# Shaping a minibinder against a DUF6455 protein from Seohaeicola

A surface that mixes nonpolar and charged side chains poses a double problem: a binder must cover the oily patches without burying unpaired charges or bringing like charges together. The largely helical site on this DUF6455 domain-containing protein from Seohaeicola is such a surface, with methionines lying among arginines and acidic residues.

The target sequence, which may be one domain of the protein, is: MGLFRKIAESNDLVTGMTSRLGIDMAERMMRNPERETSLVRSMAMACMGCNGHLSCALLQADSDHLDAAPDFCRNRETLAALQAA

The starting design, a 94-residue minibinder with five helices, is: SSEEAEEAVEKYLDTLRESLDPNSELGRKIIKDAERAARKMLEKVREAEETGDEEKAGREFFESLSPDELIAFFALMQDLALEFAKKEVEAEEQ

Every structure and every judgement of binding here comes from computation, not measurement. Each variant is made from the best design so far, called the template, and compared with it.

## 1. Leu70 and Asp79

Changing binder leucine 70 to phenylalanine and aspartate 79 to glutamate gives a large predicted loss. In helix 4, Phe70 adds target Val40 to the leucine's contacts with Thr37 and Arg41. In the following loop, Glu79 escapes the like charge of target Asp12 but gives up a backbone hydrogen bond to it. Binder Phe62 also loses its backbone hydrogen bond to target Arg41. These lost bonds may outweigh the added packing, though neither edit is isolated. The starting design remains the template.

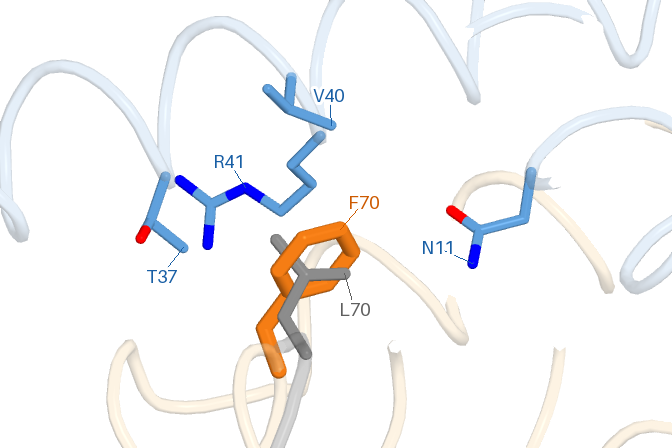
Leucine 70 to phenylalanine, with the old side chain gray, the new one orange, and target Asn11, Thr37, Val40 and Arg41 blue. Throughout, dashed lines are the polar contacts of just the one model drawn; the text goes by what most predictions agree on, which may be fewer bonds.

## 2. Arg59

The edit of binder arginine 59 to leucine is predicted to be neutral. Both side chains rest against target Met45 from helix 3, suggesting that this contact needs hydrocarbon more than charge. Arginine stays.

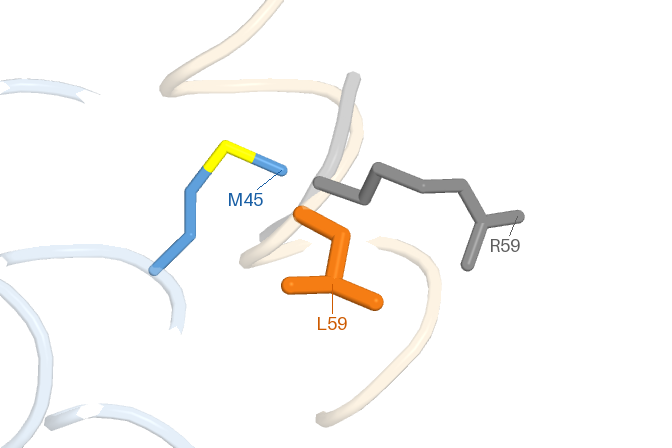
Arginine 59 to leucine, beside target Met45.

## 3. Ala48 and Leu65

With alanine 48 to leucine and leucine 65 to glutamate, the binder is predicted to bind much more weakly. In the template, Ala48 of helix 2 grazes target Leu3, and loop residue Leu65 makes a backbone hydrogen bond to target Arg41. The variant cannot be placed reliably on the target, so its contacts offer no explanation. Both edits are dropped.

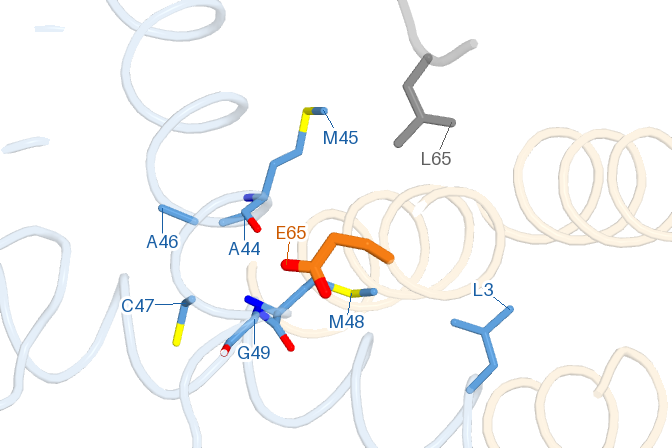
Leucine 65 to glutamate, laid onto the template's pose, with target Leu3 and Ala44 through Gly49.

## 4. Leu70 and Gln78

Together, binder leucine 70 to methionine and glutamine 78 to asparagine are predicted to be beneficial. Both lie in helix 4. Met70 preserves the contacts with target Thr37 and Arg41. Whereas Gln78 only brushes target Asp12, the shorter Asn78 sits against target Thr15 and forms a hydrogen bond, a natural pairing of amide and hydroxyl. Binder Phe74 meanwhile trades target Asn11 for the nonpolar Met29. The new bond plausibly helps, but the credit belongs to the pair, and both edits enter the template.

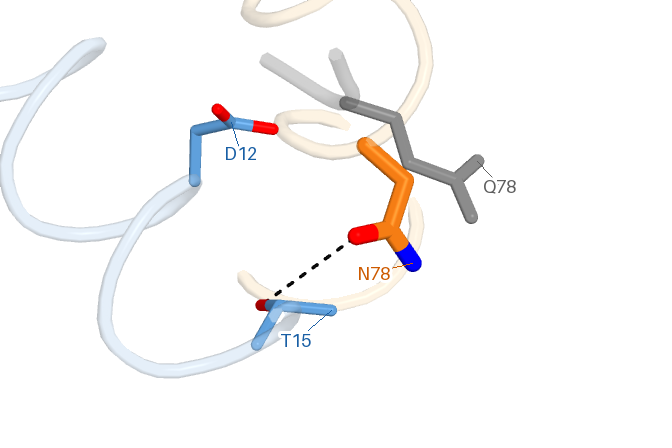
Glutamine 78 to asparagine, with target Asp12 and Thr15.

## 5. Leu65

A large predicted loss follows from binder leucine 65 to lysine alone. The backbone hydrogen bond to target Arg41 survives, so no broken contact accounts for the result. One inference is that a positive side chain is unwelcome near that arginine. Leucine is retained.

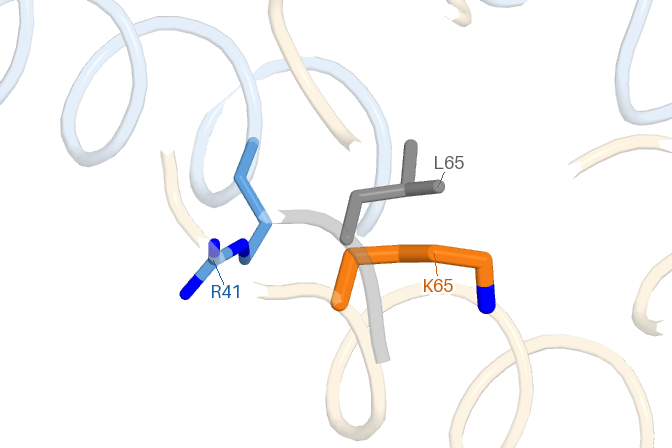
Leucine 65 to lysine, beside target Arg41.

## 6. Ser66 and Ile71

The variant carrying serine 66 to aspartate and isoleucine 71 to proline is predicted to bind far more weakly. In the binder's loop, Asp66 loses serine's slight contact with target Arg41. Ile71 covers target Met29 and Thr37, whereas Pro71 scarcely reaches Thr37. The hydrogen bond from binder Leu65 also disappears, as do the contacts of binder Arg59 and Glu63 with target Met45. Proline, lacking a backbone NH, may distort helix 4, although the aspartate could also contribute. Neither is kept.

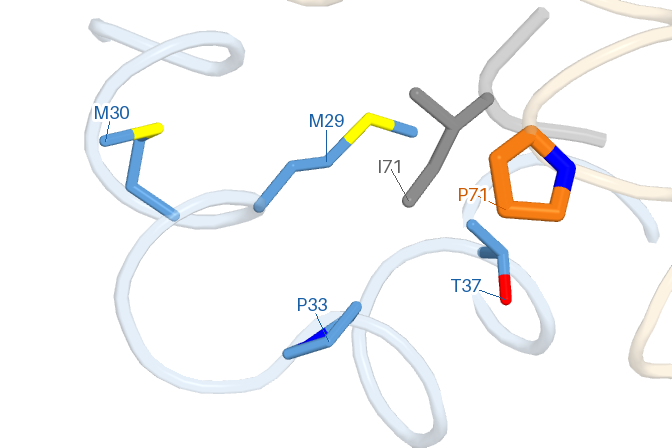
Isoleucine 71 to proline, with target Met29, Met30, Pro33 and Thr37.

## 7. Ala8 and Leu65

Combining binder alanine 8 to phenylalanine with leucine 65 to tyrosine is predicted to be strongly deleterious. From helix 1, Phe8 keeps the contact with target Phe4 and adds Met1, while Tyr65 retains its backbone bond. However, binder Glu54 loses a hydrogen bond to the backbone of target Leu3, and binder Phe62 no longer lies against target Arg41. Either new ring might disturb the fit through its bulk. The template is unchanged.

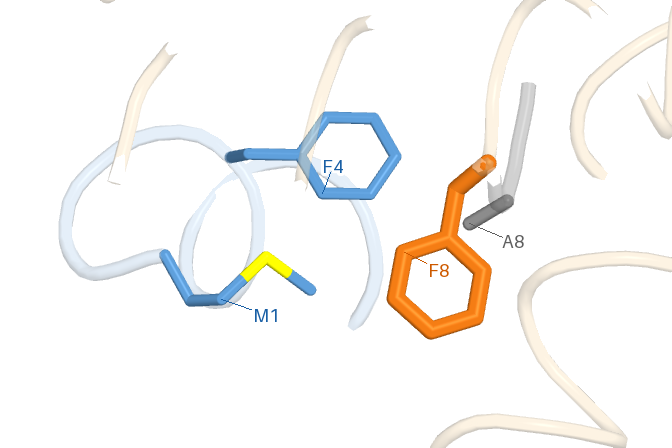
Alanine 8 to phenylalanine, with target Met1 and Phe4.

## 8. Pro67

Predicted binding is about the same after changing binder proline 67 to methionine. At the start of helix 4, either residue meets target Pro33, Glu34 and Thr37. The longer chain finds no new partner, and binder Ile71 and Phe74 shed some contacts without evident cost. Proline stays.

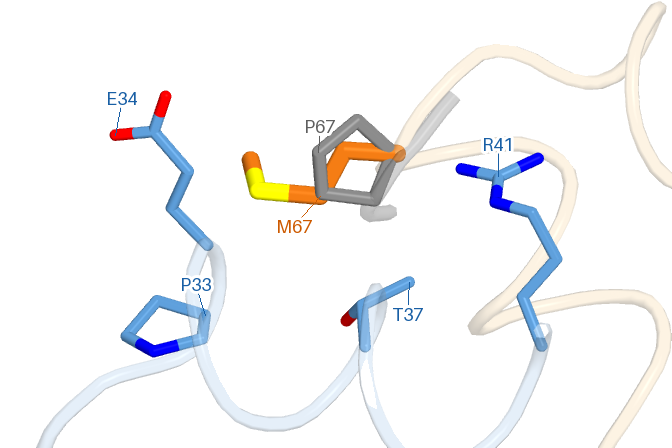
Proline 67 to methionine, with target Pro33, Glu34, Thr37 and Arg41.

## 9. Lys44

After the edit of lysine 44 to methionine, the binder is predicted to bind more weakly. This helix 2 position only skims target Leu3 in either form. Binder Phe73 gains contact with target Asn11 while binder Phe62 loses its packing against target Arg41, which hints at an indirect effect without establishing one. The edit is discarded.

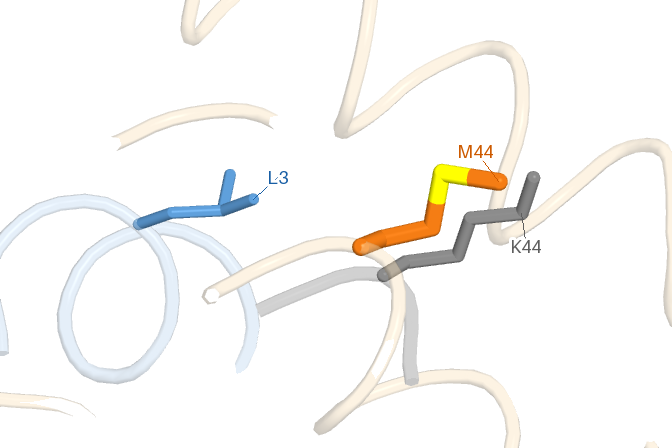
Lysine 44 to methionine, beside target Leu3.

## 10. Glu88 and Ala91

Binder glutamate 88 to histidine and alanine 91 to leucine bring a predicted gain. Although Glu88 forms a salt bridge with target Arg5 in the starting model, neither helix 5 position has a persistent target contact in the template or the variant. The contacts therefore leave the gain unexplained. Both edits are carried forward.

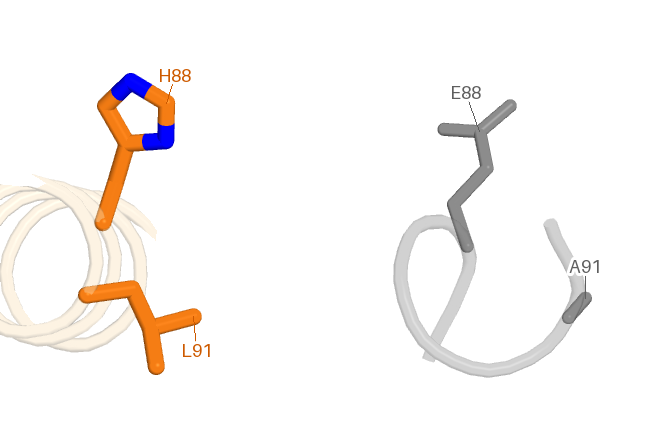
Glutamate 88 to histidine and alanine 91 to leucine, with the old binder laid onto the new pose and no target residue near enough to draw.

## 11. Leu26, Ala57 and Glu63

A variant combining leucine 26 to phenylalanine, alanine 57 to tyrosine and glutamate 63 to asparagine is predicted to bind more tightly. Unlike leucine, Phe26 in binder helix 2 reaches target Met30, and aromatic rings generally pair well with methionine. In helix 3, Tyr57 remains at the fringe of target Leu3, and Asn63 keeps the contact with target Met45. Binder Lys87 also gains contact with Met30 and a salt bridge to target Glu27. Better coverage of Met30 is a reasonable explanation, but no edit is isolated. All three join the template.

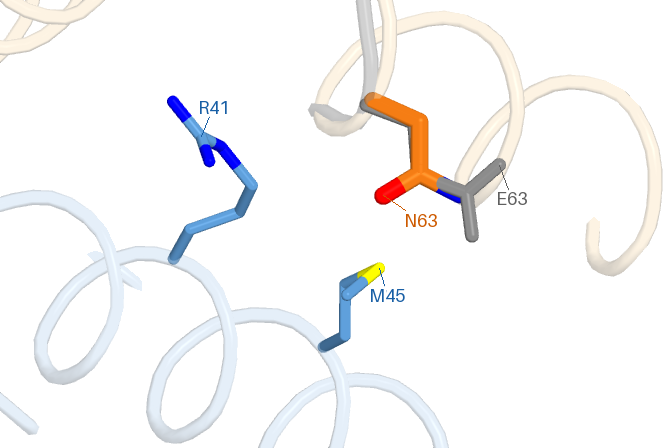
Glutamate 63 to asparagine, with target Arg41 and Met45.

## 12. Phe62

Changing binder phenylalanine 62 to arginine is predicted to be highly deleterious. From helix 3, the ring nestles among target Ile7, Arg41, Ala44, Met45 and Met48. No dependable bound arrangement emerges with arginine, probably because a mostly nonpolar pocket, already bordered by a positive charge, suits it poorly. Phenylalanine is kept.

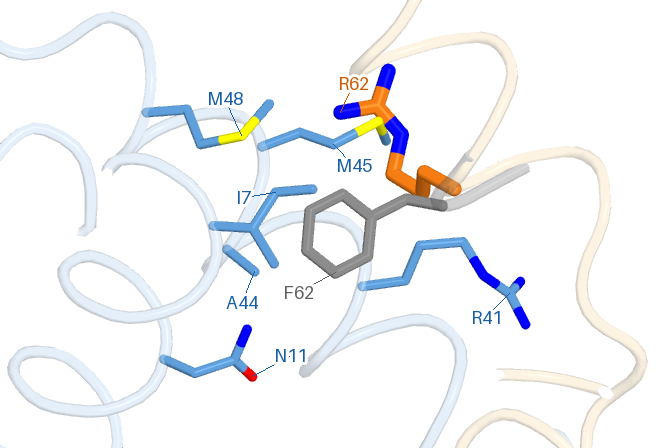
Phenylalanine 62 to arginine, laid onto the template's pose, with target Ile7, Asn11, Arg41, Ala44, Met45 and Met48.

## 13. Leu65

Binder leucine 65 to glutamine is predicted to be neutral. The backbone bond to target Arg41 again persists. Leucine thus seems dispensable, and the contrast with lysine suggests that this loop tolerates polarity better than charge, although the templates differ. The glutamate and tyrosine variants each carry a second edit and cannot settle the matter. Leu65 remains.

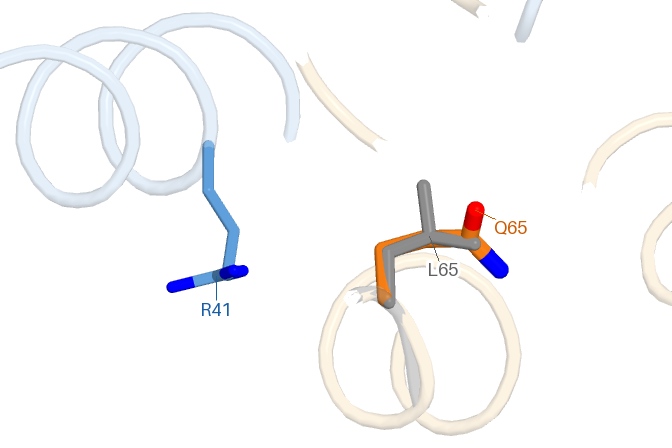
Leucine 65 to glutamine, beside target Arg41.

## 14. Phe62, Ser66 and Leu91

Editing binder phenylalanine 62 to glutamate, serine 66 to aspartate and leucine 91 to glutamine produces a large predicted loss. Glu62 keeps the backbone bond and still meets target Met45 and Met48, but loses the packing against Ile7, Arg41 and Ala44. Asp66 again lacks a stable partner. Leu91, which in this template lies against target Met30 and Arg31, gives way to a glutamine that only grazes Met30. Reduced nonpolar burial is a likely cause, though it cannot be apportioned among the edits. None is adopted.

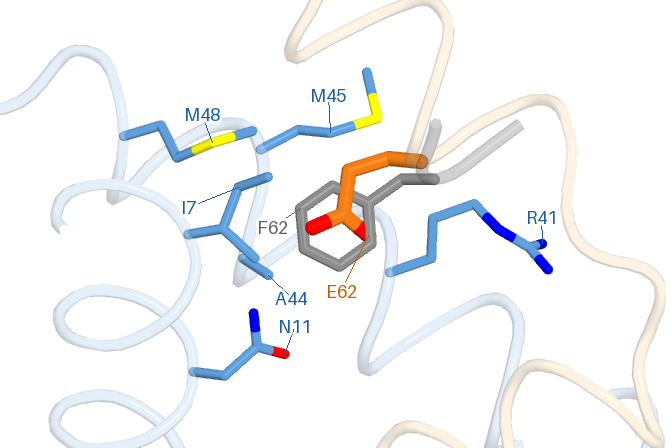
Phenylalanine 62 to glutamate, with target Ile7, Asn11, Arg41, Ala44, Met45 and Met48.

## 15. Glu54 and Phe74

Binder glutamate 54 to glutamine with phenylalanine 74 to tryptophan leaves predicted binding essentially unchanged. In helix 3, Gln54 stays against target Gly2 and Leu3 but forfeits the hydrogen bond to Leu3 and a salt bridge to target Lys6. In helix 4, Trp74 retains target Thr15, Met29 and Val40 while losing Met25. The lost contacts may be worth little, or the edits may offset each other. The template stands.

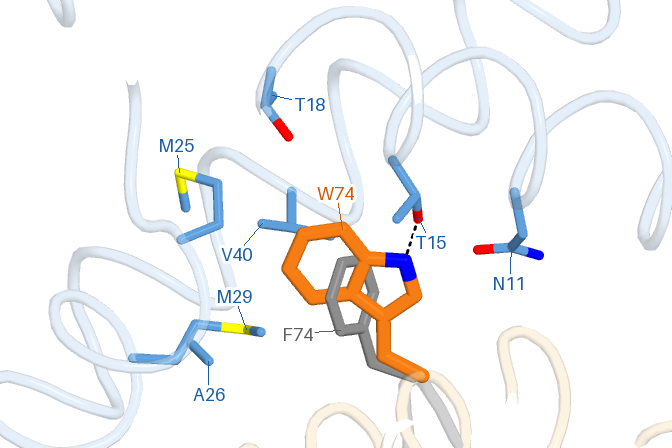
Phenylalanine 74 to tryptophan, with target residues including Thr15, Met25, Met29 and Val40.

## 16. Lys87

With lysine 87 to isoleucine, the binder is predicted to bind more tightly. This helix 5 position gives up salt bridges to target Asp24 and Glu27 but still lies against Ala26, Glu27 and Met30. Binder Ile71 gains contact with Met30 as binder His88 loses it. Salt bridges often barely repay the cost of removing water from their charges, so a branched hydrocarbon may suit this patch better. The edit is kept.

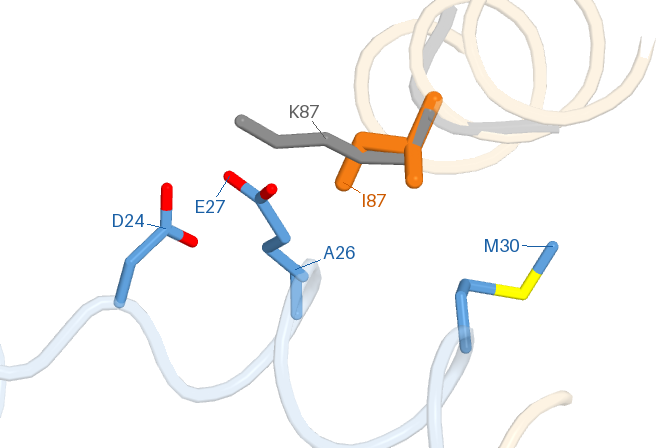
Lysine 87 to isoleucine, with target Asp24, Ala26, Glu27 and Met30.

## The resulting design

Variant 16 is the best overall and is predicted to bind far more tightly than the start, with a confidently modelled interface. It carries Phe26, Tyr57, Asn63, Met70, Asn78, Ile87, His88 and Leu91.

Its sequence is: SSEEAEEAVEKYLDTLRESLDPNSEFGRKIIKDAERAARKMLEKVREAEETGDEEKYGREFFNSLSPDEMIAFFALMNDLALEFAKIHVELEEQ

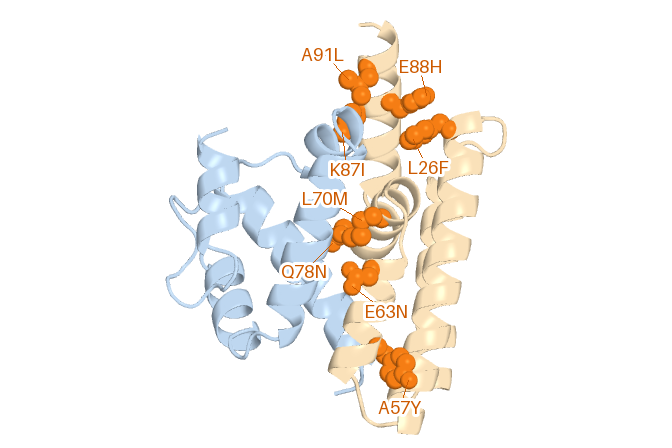
The whole final complex, with the target pale blue, the binder pale orange and side chains that differ from the start as orange spheres.

## What the target wants from a binder

The predictions favor nonpolar coverage of three target patches. The pocket formed by target Ile7, Ala44, Met45 and Met48 takes the aromatic binder Phe62. Target Leu3 and Phe4 are covered by hydrophobic binder residues, including Ala8, Met41, Val45 and Met77. Around target Met29 and Met30, the models place aromatic binder residues at 26, 74 and 84 and branched aliphatic ones at 71, 87 and 91, although only Ile87 has an isolated predicted benefit.

The favored design also has a short amide at binder position 78 for target Thr15, and backbone hydrogen bonds from binder positions 62 and 65 to target Arg41. The predictions disfavor charge at binder positions 62 and 65, and methionine at 44. Binder Phe8, Leu48, Tyr65, Asp66, Phe70, Pro71, Glu79 and Gln91 warrant more tentative caution, since each appears only alongside other edits. At position 87, the predictions prefer nonpolar packing even at the price of salt bridges.